The target was the BppU N-terminal domain-containing protein from Lactobacillus, of which the sequence shown may be a single domain: MINRIILDLSKKNNSLNEIIRLRQGENNSTEIQATVTANNQVYDLGGSAVELHMKKPDYEVYVEKATINNNEIICKLTSDAVKFAGKATAYFQITNKNSVVTTEDFKLDILPALNPVKKKDPNEPQPIDLQILK
The starting binder, a nanobody whose residues are numbered sequentially along the chain, was: EVQLVESGGGLVQPGGSLRLSCAASGRSVNSYDMGWFRQAPGKGRELVASITALGLLAYYPDSVEGRFTISRDNAKRMVYLQMNSLRAEDTAVYYCAARLVPPGILEWSYWGQGTQVTVSS

Backbone model:
């Protein structure tokens, strides 16, 4: 499933991006295609290195390689990125020779699987999931 | 909190080589950009190499380009600086540093205690 988003470098403007929803343990089935803007113009990504930074539901930051195609950031989420169910927040780091910039945040909602691919590593912290009574 | 511990410094002759190591620990340490800085007596601290979290891009100033190589092994939580063709002006205390690139501010927030490199004939 392709999720098209627009991410601003100024961080002053709220994007209209919807929350990206996927199921725990999916591998390469969710693709993000991001256009980056600055000052109301499309930002030229050039030959930059692009890395996804995601705060996972277990409170660890996960980093994933992203690529550039036709001046869009392309990022496929691996099963490692969506290992735990819950809410995640991410941004792209864009690095070139003398410049490092980050995009505004976008949000993901990782739905629980019935049988998770990897249930527990005894050495990893457990995410805290607060159940809210409706 | 990130903690950084350098090792591998020492005395070397001009034209020689050294490999510095930095053991990194702490929450999400593999998500940090890593770098090496140096400080010679009477001089300010200067960046000599940096590398992105996944190692996709490395940067070097002209003074060390072609002679120094930064690398990282995220599985071992190690950062390395290979220094070749060493010169007397490379004599300095070398510091490992880490920065998280959050939205907003780019700061080298964590530093090791340093390891001495002396290049002397």
């Amino acid at each position: 499933m392709i999720n098209r988003i627009i991410l601003d470098l100024s961080k002053k403007n709220n994007s209209l991006n919807e929350i990206i929803r996927l199921r725990q343990g999916e591998n390469n089935s969710t693709e993000i295609q991001a256009t980056v803007t600055a000052n109301n113009q499309v930002y030229d990504l050039g030959g930059s290195a692009v890395e996804l930074h995601m705060k996972k539901p277990d409170y660890e930051v996960y980093v994933e390689k992203a690529t550039i195609n036709n001046n869009e950031i392309i990022c496929k989420l691996t099963s490692d990125a969506v290992k735990f169910a819950g809410k995640a927040t991410a941004y792209f780091q864009i690095t070139n020779k003398n410049s490092v910039v980050t995009t505004e945040d976008f949000k993901l909602d990782i739905l629980p699987a019935l049988n998770p691919v990897k249930k527990k590593d005894p050495n990893e912290p457990q995410p805290i999931d607060l159940q809210i009574l409706k | 909190e990130v903690q950084l511990v350098e090792s591998g410094g020492g005395l070397v002759q001009p034209g020689g080589s050294l490999r510095l190591s930095c053991a990194a620990s702490g929450r999400s340490v593999n998500s940090y950009d890593m770098g090496w800085f140096r400080q010679a007596p009477g001089k300010g601290r200067e960046l000599v190499a940096s590398i992105t979290a996944l190692g996709l891009l490395a940067y070097y100033p002209d003074s060390v380009e072609g002679r120094f190589t930064i690398s990282r092994d995220n599985a071992k939580r190690m950062v390395y600086l290979q220094m070749n063709s060493l010169r007397a002006e490379d004599t300095a205390v070398y510091y490992c540093a880490a920065r998280l690139v959050p939205p907003g501010i780019l700061e080298w927030s964590y530093w090791g205690q340093g390891t001495q490199v002396t290049v002397s004939s």
Structures and binding effects alike are computational inferences in this text; none was measured.

The first mutant carried Arg27Asn/Leu54Gln, one edit in CDR1 and one in CDR2. Its predicted effect was strongly negative, so the starting design remained the template. There, binder Arg27 packed against target Tyr59 and Glu60, while Leu54 lay over target Glu51, Val63, Glu64 and Lys65 and made a backbone hydrogen bond to Glu51. The mutant could not be placed reliably, so its new contacts are unknown. Replacing hydrophobic Leu54 with a polar residue may have contributed, but the edits were not separated.

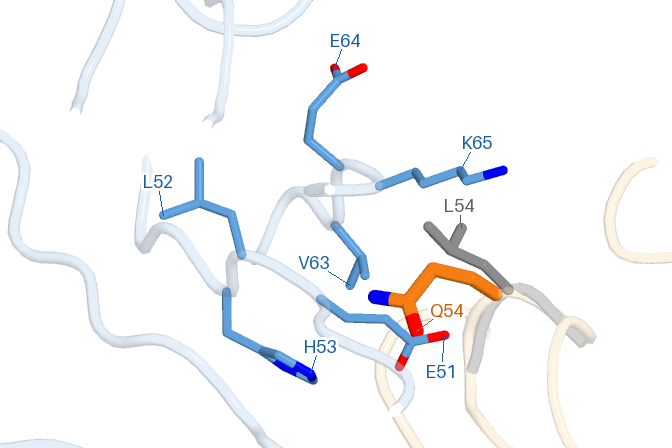
Leu54Gln laid onto the earlier design's pose, with the old side chain in gray, the new one in orange and target residues including Glu51, Val63 and Lys65 in blue. These views use one predicted model apiece and draw its polar contacts as dashes; the description keeps to bonds found in a majority of the models.

Asp33Gln/Leu57Glu was tested next and scored far below the template, which was kept. Asp33, in CDR1, had hydrogen-bonded to target Gln93 despite lying near the like-charged Glu51. Leu57, in CDR2, had packed on target Ala49, Thr95 and Asn96. Again no dependable arrangement emerged for the mutant. A charged residue in place of Leu57 probably suited this contact poorly, though the share of each edit is unresolved.

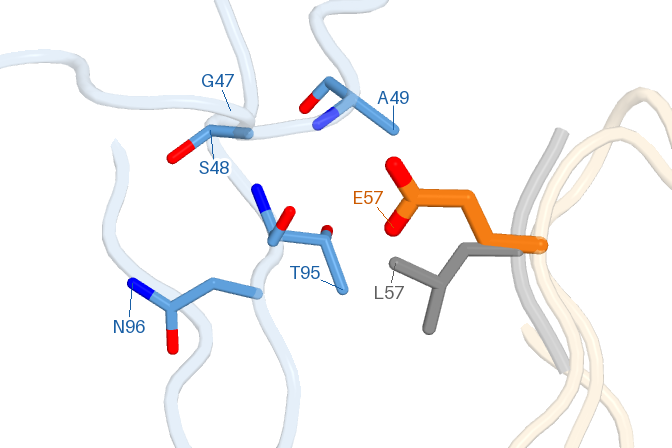
Leu57Glu laid onto the earlier design's pose, beside target residues Ala49, Thr95 and Asn96.

The mutant Ser28Gly/Leu106Pro, with edits in CDR1 and CDR3, was computed to be highly unfavorable and was not carried forward. Ser28 had hydrogen-bonded to target Glu60 and to the backbone of Val61, and Leu106 had packed on target Val100. The model gave no trustworthy position for either replacement. Glycine has no side chain with which to replace the serine's hydrogen bonds, a plausible but unisolated part of the loss.

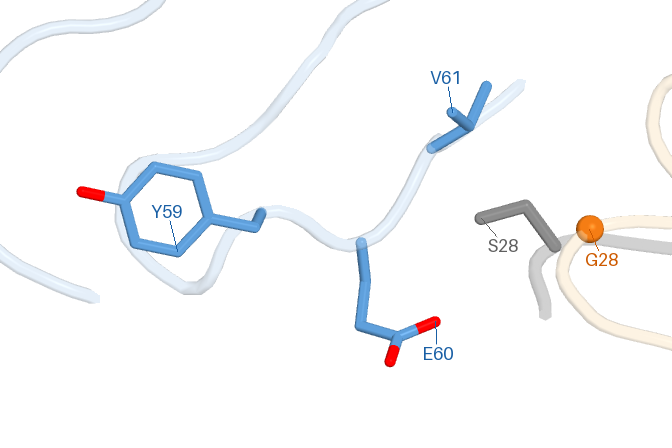
Ser28Gly near target residues Tyr59, Glu60 and Val61.

Leu106Gln, a single edit in CDR3, scored below the template, which again stood. The leucine's packing on target Val100 gave way to a side-chain hydrogen bond to that residue's backbone. Elsewhere, binder Arg27 no longer packed on target Tyr59, nor Val101 on Gln93. Here the edit alone was responsible, and the likely reason is that a polar side chain was a poor substitute for a hydrophobic one beside valine.

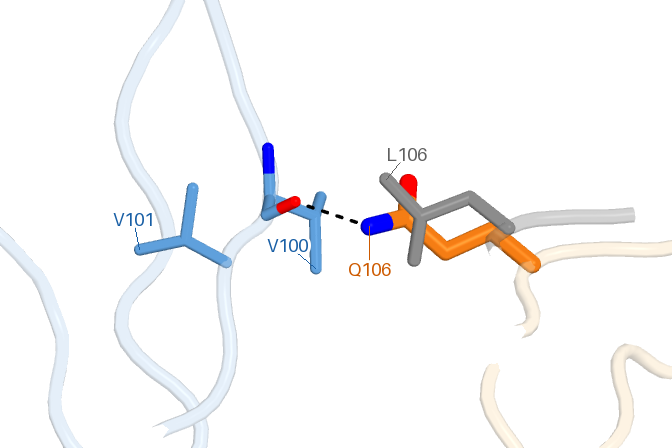
Leu106Gln beside target residues Val100 and Val101.

For Ser31Lys/Gly104Leu, in CDR1 and CDR3, the predicted effect was strongly negative, and neither edit was retained. Ser31 had packed on target Val61, whereas Gly104 had made only slight contact with target Lys11 and Thr102. The mutant's interface was not predicted with confidence. A long, charged lysine may have fitted badly against Val61, but the leucine could equally have been at fault.

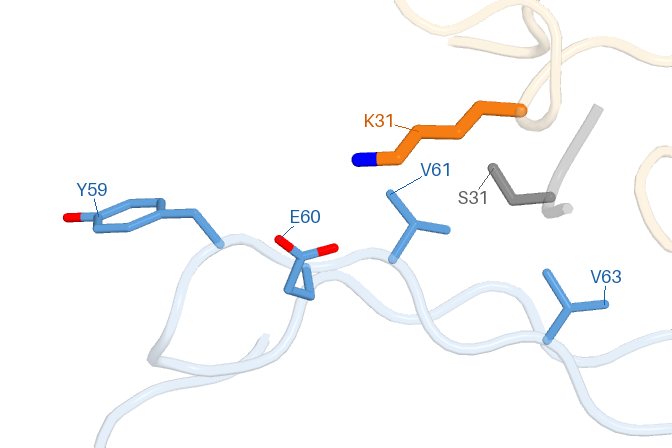
Ser31Lys near target residues Tyr59, Glu60, Val61 and Val63.

Ser31Ala/Leu57Phe scored above the template, and both edits were carried forward. Ala31 preserved the packing on target Val61. Phe57 still packed on target Thr95 and Asn96 and now reached Lys97, although the leucine's contact with Ala49 was no longer seen. The broader aromatic surface at position 57 may have helped, but the gain belongs to the pair.

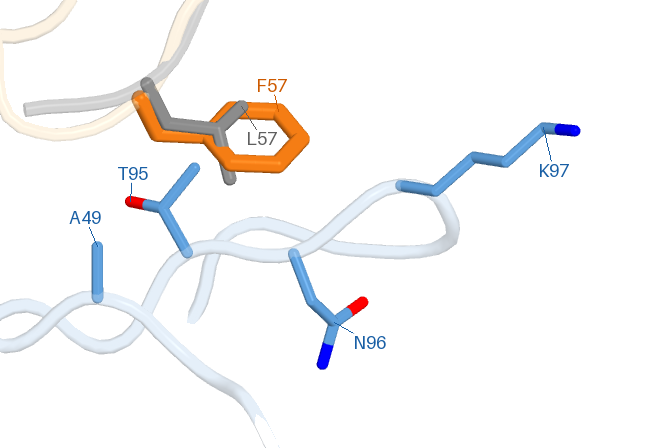
Leu57Phe with target residues Ala49, Thr95, Asn96 and Lys97.

On this new template, Asp33Glu/Val101Ser was computed to be highly unfavorable and was rejected. The binder shifted on the target. Glu33 held no lasting contact, losing the aspartate's hydrogen bond to Gln93. In CDR3, Val101 had made a backbone hydrogen bond to target Tyr91 and packed on Gln93 and Val100; Ser101 only grazed Gln93. Binder Leu56 also lost its packing on Glu51. The smaller, polar serine probably offered too little hydrophobic surface, but the glutamate may have contributed to the shift.

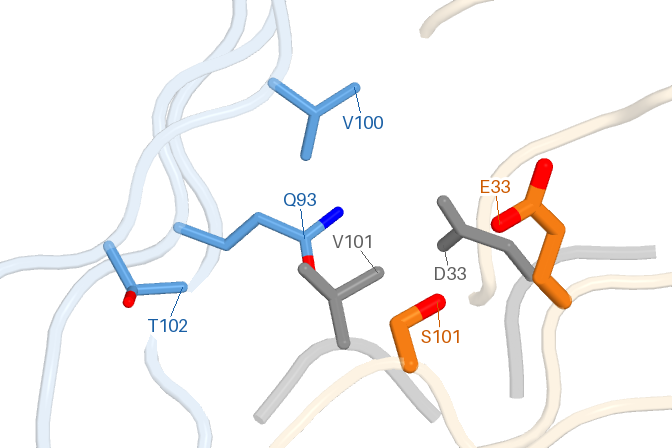
Asp33Glu and Val101Ser with target residues Gln93, Val100 and Thr102.

The mutant Ser28Thr/Pro103Glu scored below the template, which did not change. Thr28 still packed on target Val61 but formed none of the serine's hydrogen bonds to Glu60 and Val61. Pro103, in CDR3, had packed on target Lys11; Glu103 made only glancing contact with Lys11 and Thr102, and no salt bridge appeared despite the opposite charges. The lost polar contacts at position 28 offer a reasonable, though unisolated, explanation.

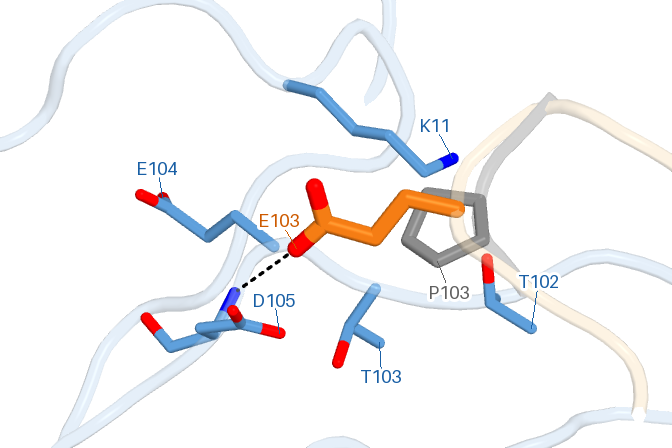
Pro103Glu near target residues including Lys11, Thr102 and Glu104.

With Tyr59Asn, a lone CDR2 edit, the predicted effect was positive, and the asparagine entered the template. Binder Tyr59 had made little contact with target Lys97. Asn59 packed on that lysine and hydrogen-bonded to both its side chain and its backbone. Binder Tyr60 added a backbone hydrogen bond to Lys97, and Glu65 a salt bridge, while Ser28 lost its backbone hydrogen bond to Glu60. A compact polar side chain apparently suited the surroundings of Lys97 better than the bulky tyrosine.

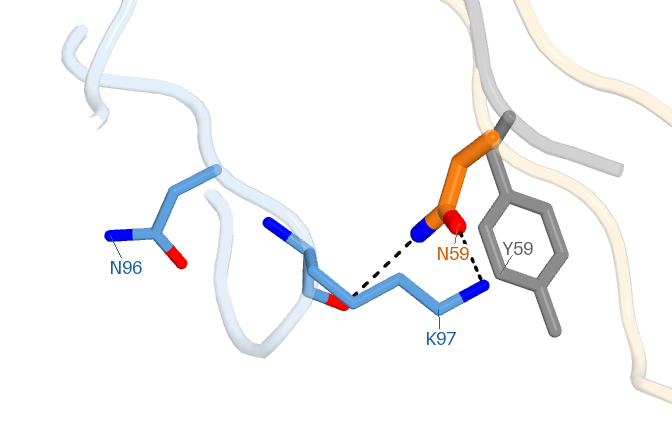
Tyr59Asn beside target residues Asn96 and Lys97.

Val101His/Leu106Pro, both in CDR3, scored far below the template and went no further. His101 kept the backbone hydrogen bond to target Tyr91 and the packing on Gln93 and Val100, but not the contact with Thr102. Pro106 held no stable contact, so the leucine's packing on Val100 was gone. Binder Arg27 and Leu56 also lost contacts, with target Asp58 and Tyr59 and with Glu51 respectively. The reduced hydrophobic contact in CDR3 may explain part of the drop.

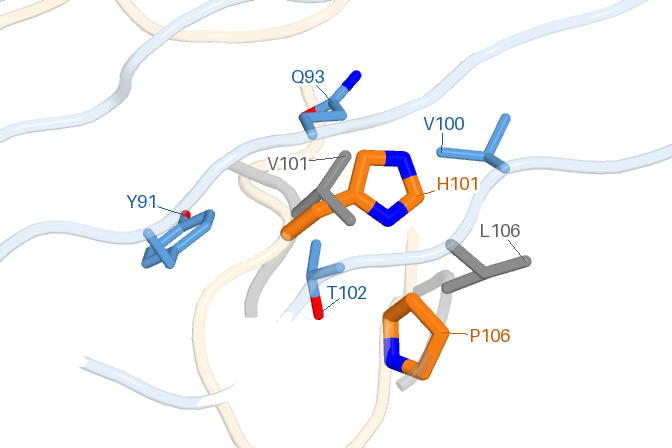
Val101His and Leu106Pro with target residues Tyr91, Gln93, Val100 and Thr102.

Two aromatic edits in CDR1, Ser28Tyr/Ala31Tyr, were computed to be highly unfavorable; the template kept its serine and alanine. Tyr28 packed on target Glu60 and Val61 without the serine's hydrogen bonds. Tyr31 extended its packing from Val61 to Tyr62 and Val63. Binder Arg27, however, lost contacts with target Asp58 and Tyr59, and Ala53 its backbone hydrogen bond to Glu51. The added bulk may have disturbed these neighbors, outweighing the extra packing.

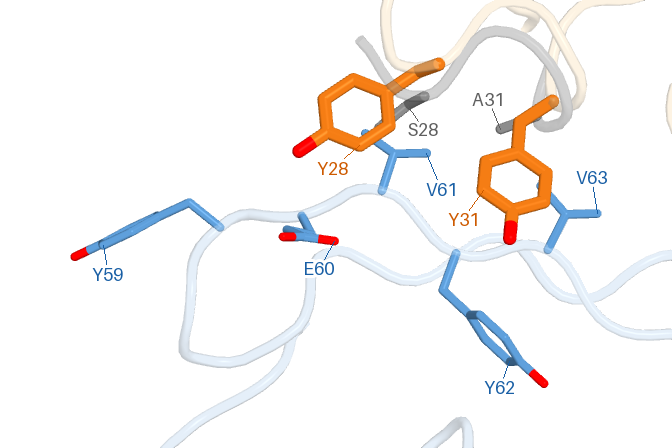
Ser28Tyr and Ala31Tyr near target residues Tyr59, Glu60, Val61, Tyr62 and Val63.

Ser28Ala/Asp33Ala, again in CDR1, had a strongly negative predicted effect and left the template untouched. Ser28 had bonded to target Glu60 and the Val61 backbone, and Asp33 to Gln93. No reliable pose was obtained for the mutant, but alanine's side chain cannot form hydrogen bonds, so the loss of these polar contacts is a likely factor. Which position mattered more remains open.

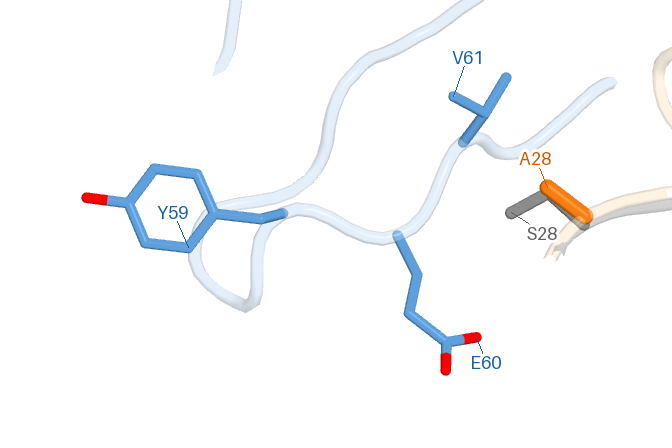
Ser28Ala near target residues Tyr59, Glu60 and Val61.

In CDR2, Leu56Met/Asn59Arg scored below the template and was set aside. Met56 retained the leucine's packing on target Glu51 and Lys65 and added Ala49. Arg59 hydrogen-bonded to the backbones of target Asn96, Lys97 and Ser99, but the contacts of binder Tyr60 and Glu65 with Lys97 disappeared. Placing a positive charge near Lys97 was probably unhelpful, even with more hydrogen-bonding partners.

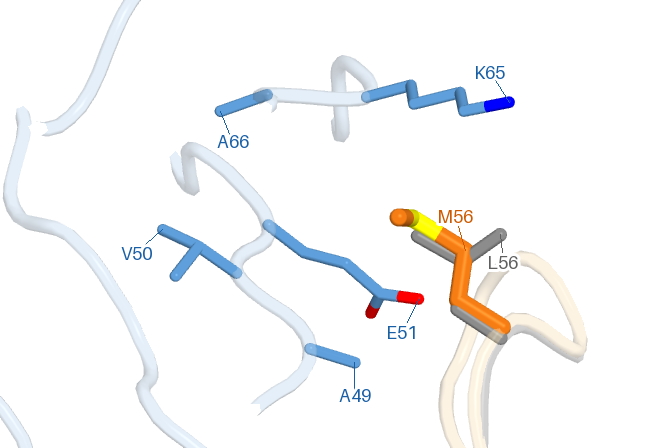
Leu56Met with target residues including Ala49, Glu51 and Lys65.

Ala31Trp/Val101Ile, in CDR1 and CDR3, was computed to be highly unfavorable, and the template was retained. Trp31 gained a hydrogen bond to the Val61 backbone and packed on target Val61, Tyr62 and Val63. Ile101 kept the backbone hydrogen bond to Tyr91 but lost the valine's packing on Gln93, Val100 and Thr102. Binder Arg27 and Ser28 also lost contacts. Bulk at either position may have upset the fit, despite the tryptophan's new contacts.

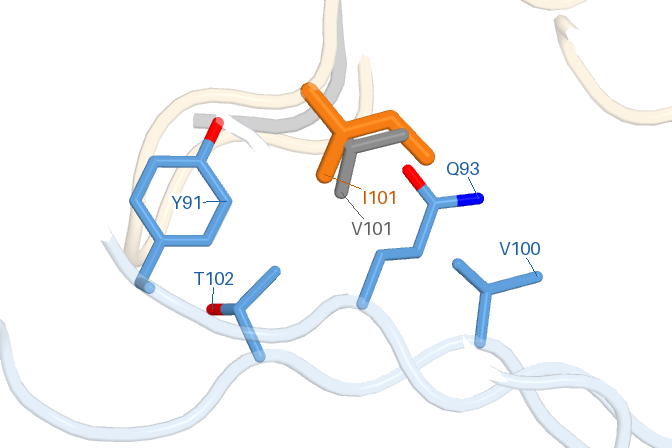
Val101Ile with target residues Tyr91, Gln93, Val100 and Thr102.

Arg27Lys/Pro102Thr scored above the template, and both edits were adopted. Lys27 kept only packing on target Glu60, giving up the arginine's salt bridge there and its hydrogen bonds to the backbones of Asp58 and Tyr59. In CDR3, Thr102 and its neighbor Pro103 now packed on target Tyr91, while Leu106 no longer packed on Val100. The new contacts with Tyr91 may have compensated, but the contacts at position 27 do not themselves explain a gain.

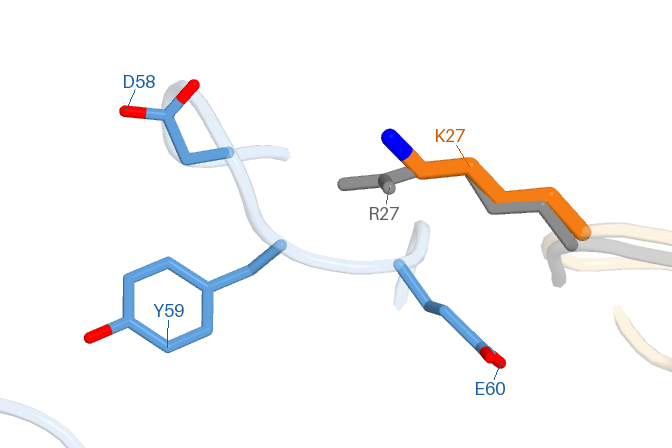
Arg27Lys beside target residues Asp58, Tyr59 and Glu60.

Against this updated template, Asn59Leu/Arg99Lys scored far lower and was discarded. Leu59 still packed on target Lys97 but formed neither of the asparagine's hydrogen bonds, and the contacts of binder Tyr60 and Glu65 with Lys97 were lost too. Arg99, in CDR3, had only skimmed target Val100, and Lys99 held no steady contact. The loss of polar contacts around Lys97 is the more visible explanation, though not an isolated one.

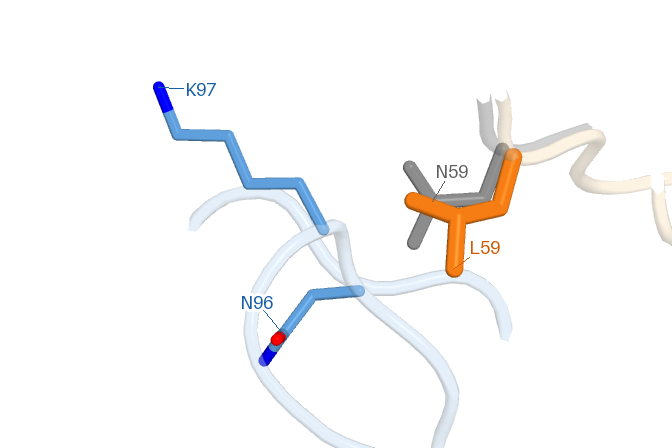
Asn59Leu beside target residues Asn96 and Lys97.

Finally, Ser28Asn/Asp33Asn in CDR1 had a negative predicted effect, and the template was left as it was. Asn28 kept the hydrogen bond to the Val61 backbone but no longer packed on target Glu60; binder Lys27 lost its packing there as well. Asn33 kept the hydrogen bond to Gln93 and removed the negative charge near Glu51, yet no net benefit followed. The modest contact losses do not fully account for the result.

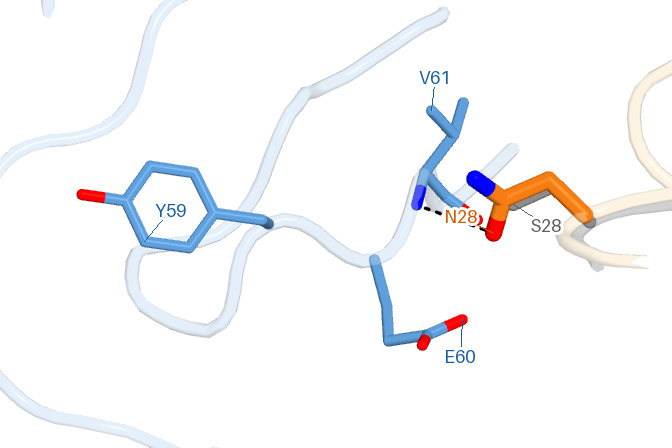
Ser28Asn near target residues Tyr59, Glu60 and Val61.

The best design overall was therefore the template carrying Arg27Lys, Ser31Ala, Leu57Phe, Tyr59Asn and Pro102Thr, predicted to be far better than the starting design: EVQLVESGGGLVQPGGSLRLSCAASGKSVNAYDMGWFRQAPGKGRELVASITALGLFANYPDSVEGRFTISRDNAKRMVYLQMNSLRAEDTAVYYCAARLVTPGILEWSYWGQGTQVTVSS

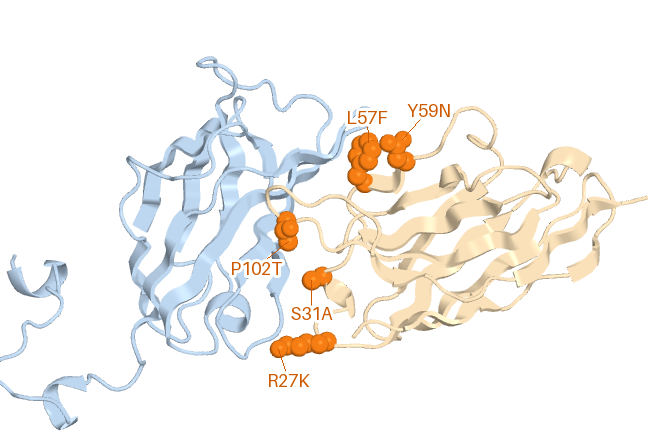
The whole final complex, with the target in pale blue, the binder in pale orange and the side chains that differ from the start as orange spheres.

Taken together, the predictions favored a binder that met this target with a hydrophobic CDR2, flanked by small polar contacts. Leu54 and Leu56 covered Glu51 and Lys65, and Phe57 packed along Thr95 to Lys97; polar or charged replacements at 54 and 57 fared badly, though only in pairs. The clearest lesson came from position 59, where asparagine alone brought a gain beside Lys97, while arginine and leucine accompanied losses. In CDR1, serine at 28 and aspartate at 33 outlasted every replacement tried, although always in combinations; a small residue at 31 was favored over lysine or large aromatics with similar doubt. In CDR3, valine at 101 was preferred to serine, histidine or isoleucine, again in pairs. Leu106 should not become glutamine, and proline there also accompanied losses, even though the leucine's own contact with Val100 was absent from the final design. Threonine at 102 and lysine at 27 were favored only as a pair. The predictions thus advise against extra bulk in CDR1, added positive charge near Lys97, and loss of the hydrophobic contacts in CDR2 and at Val101.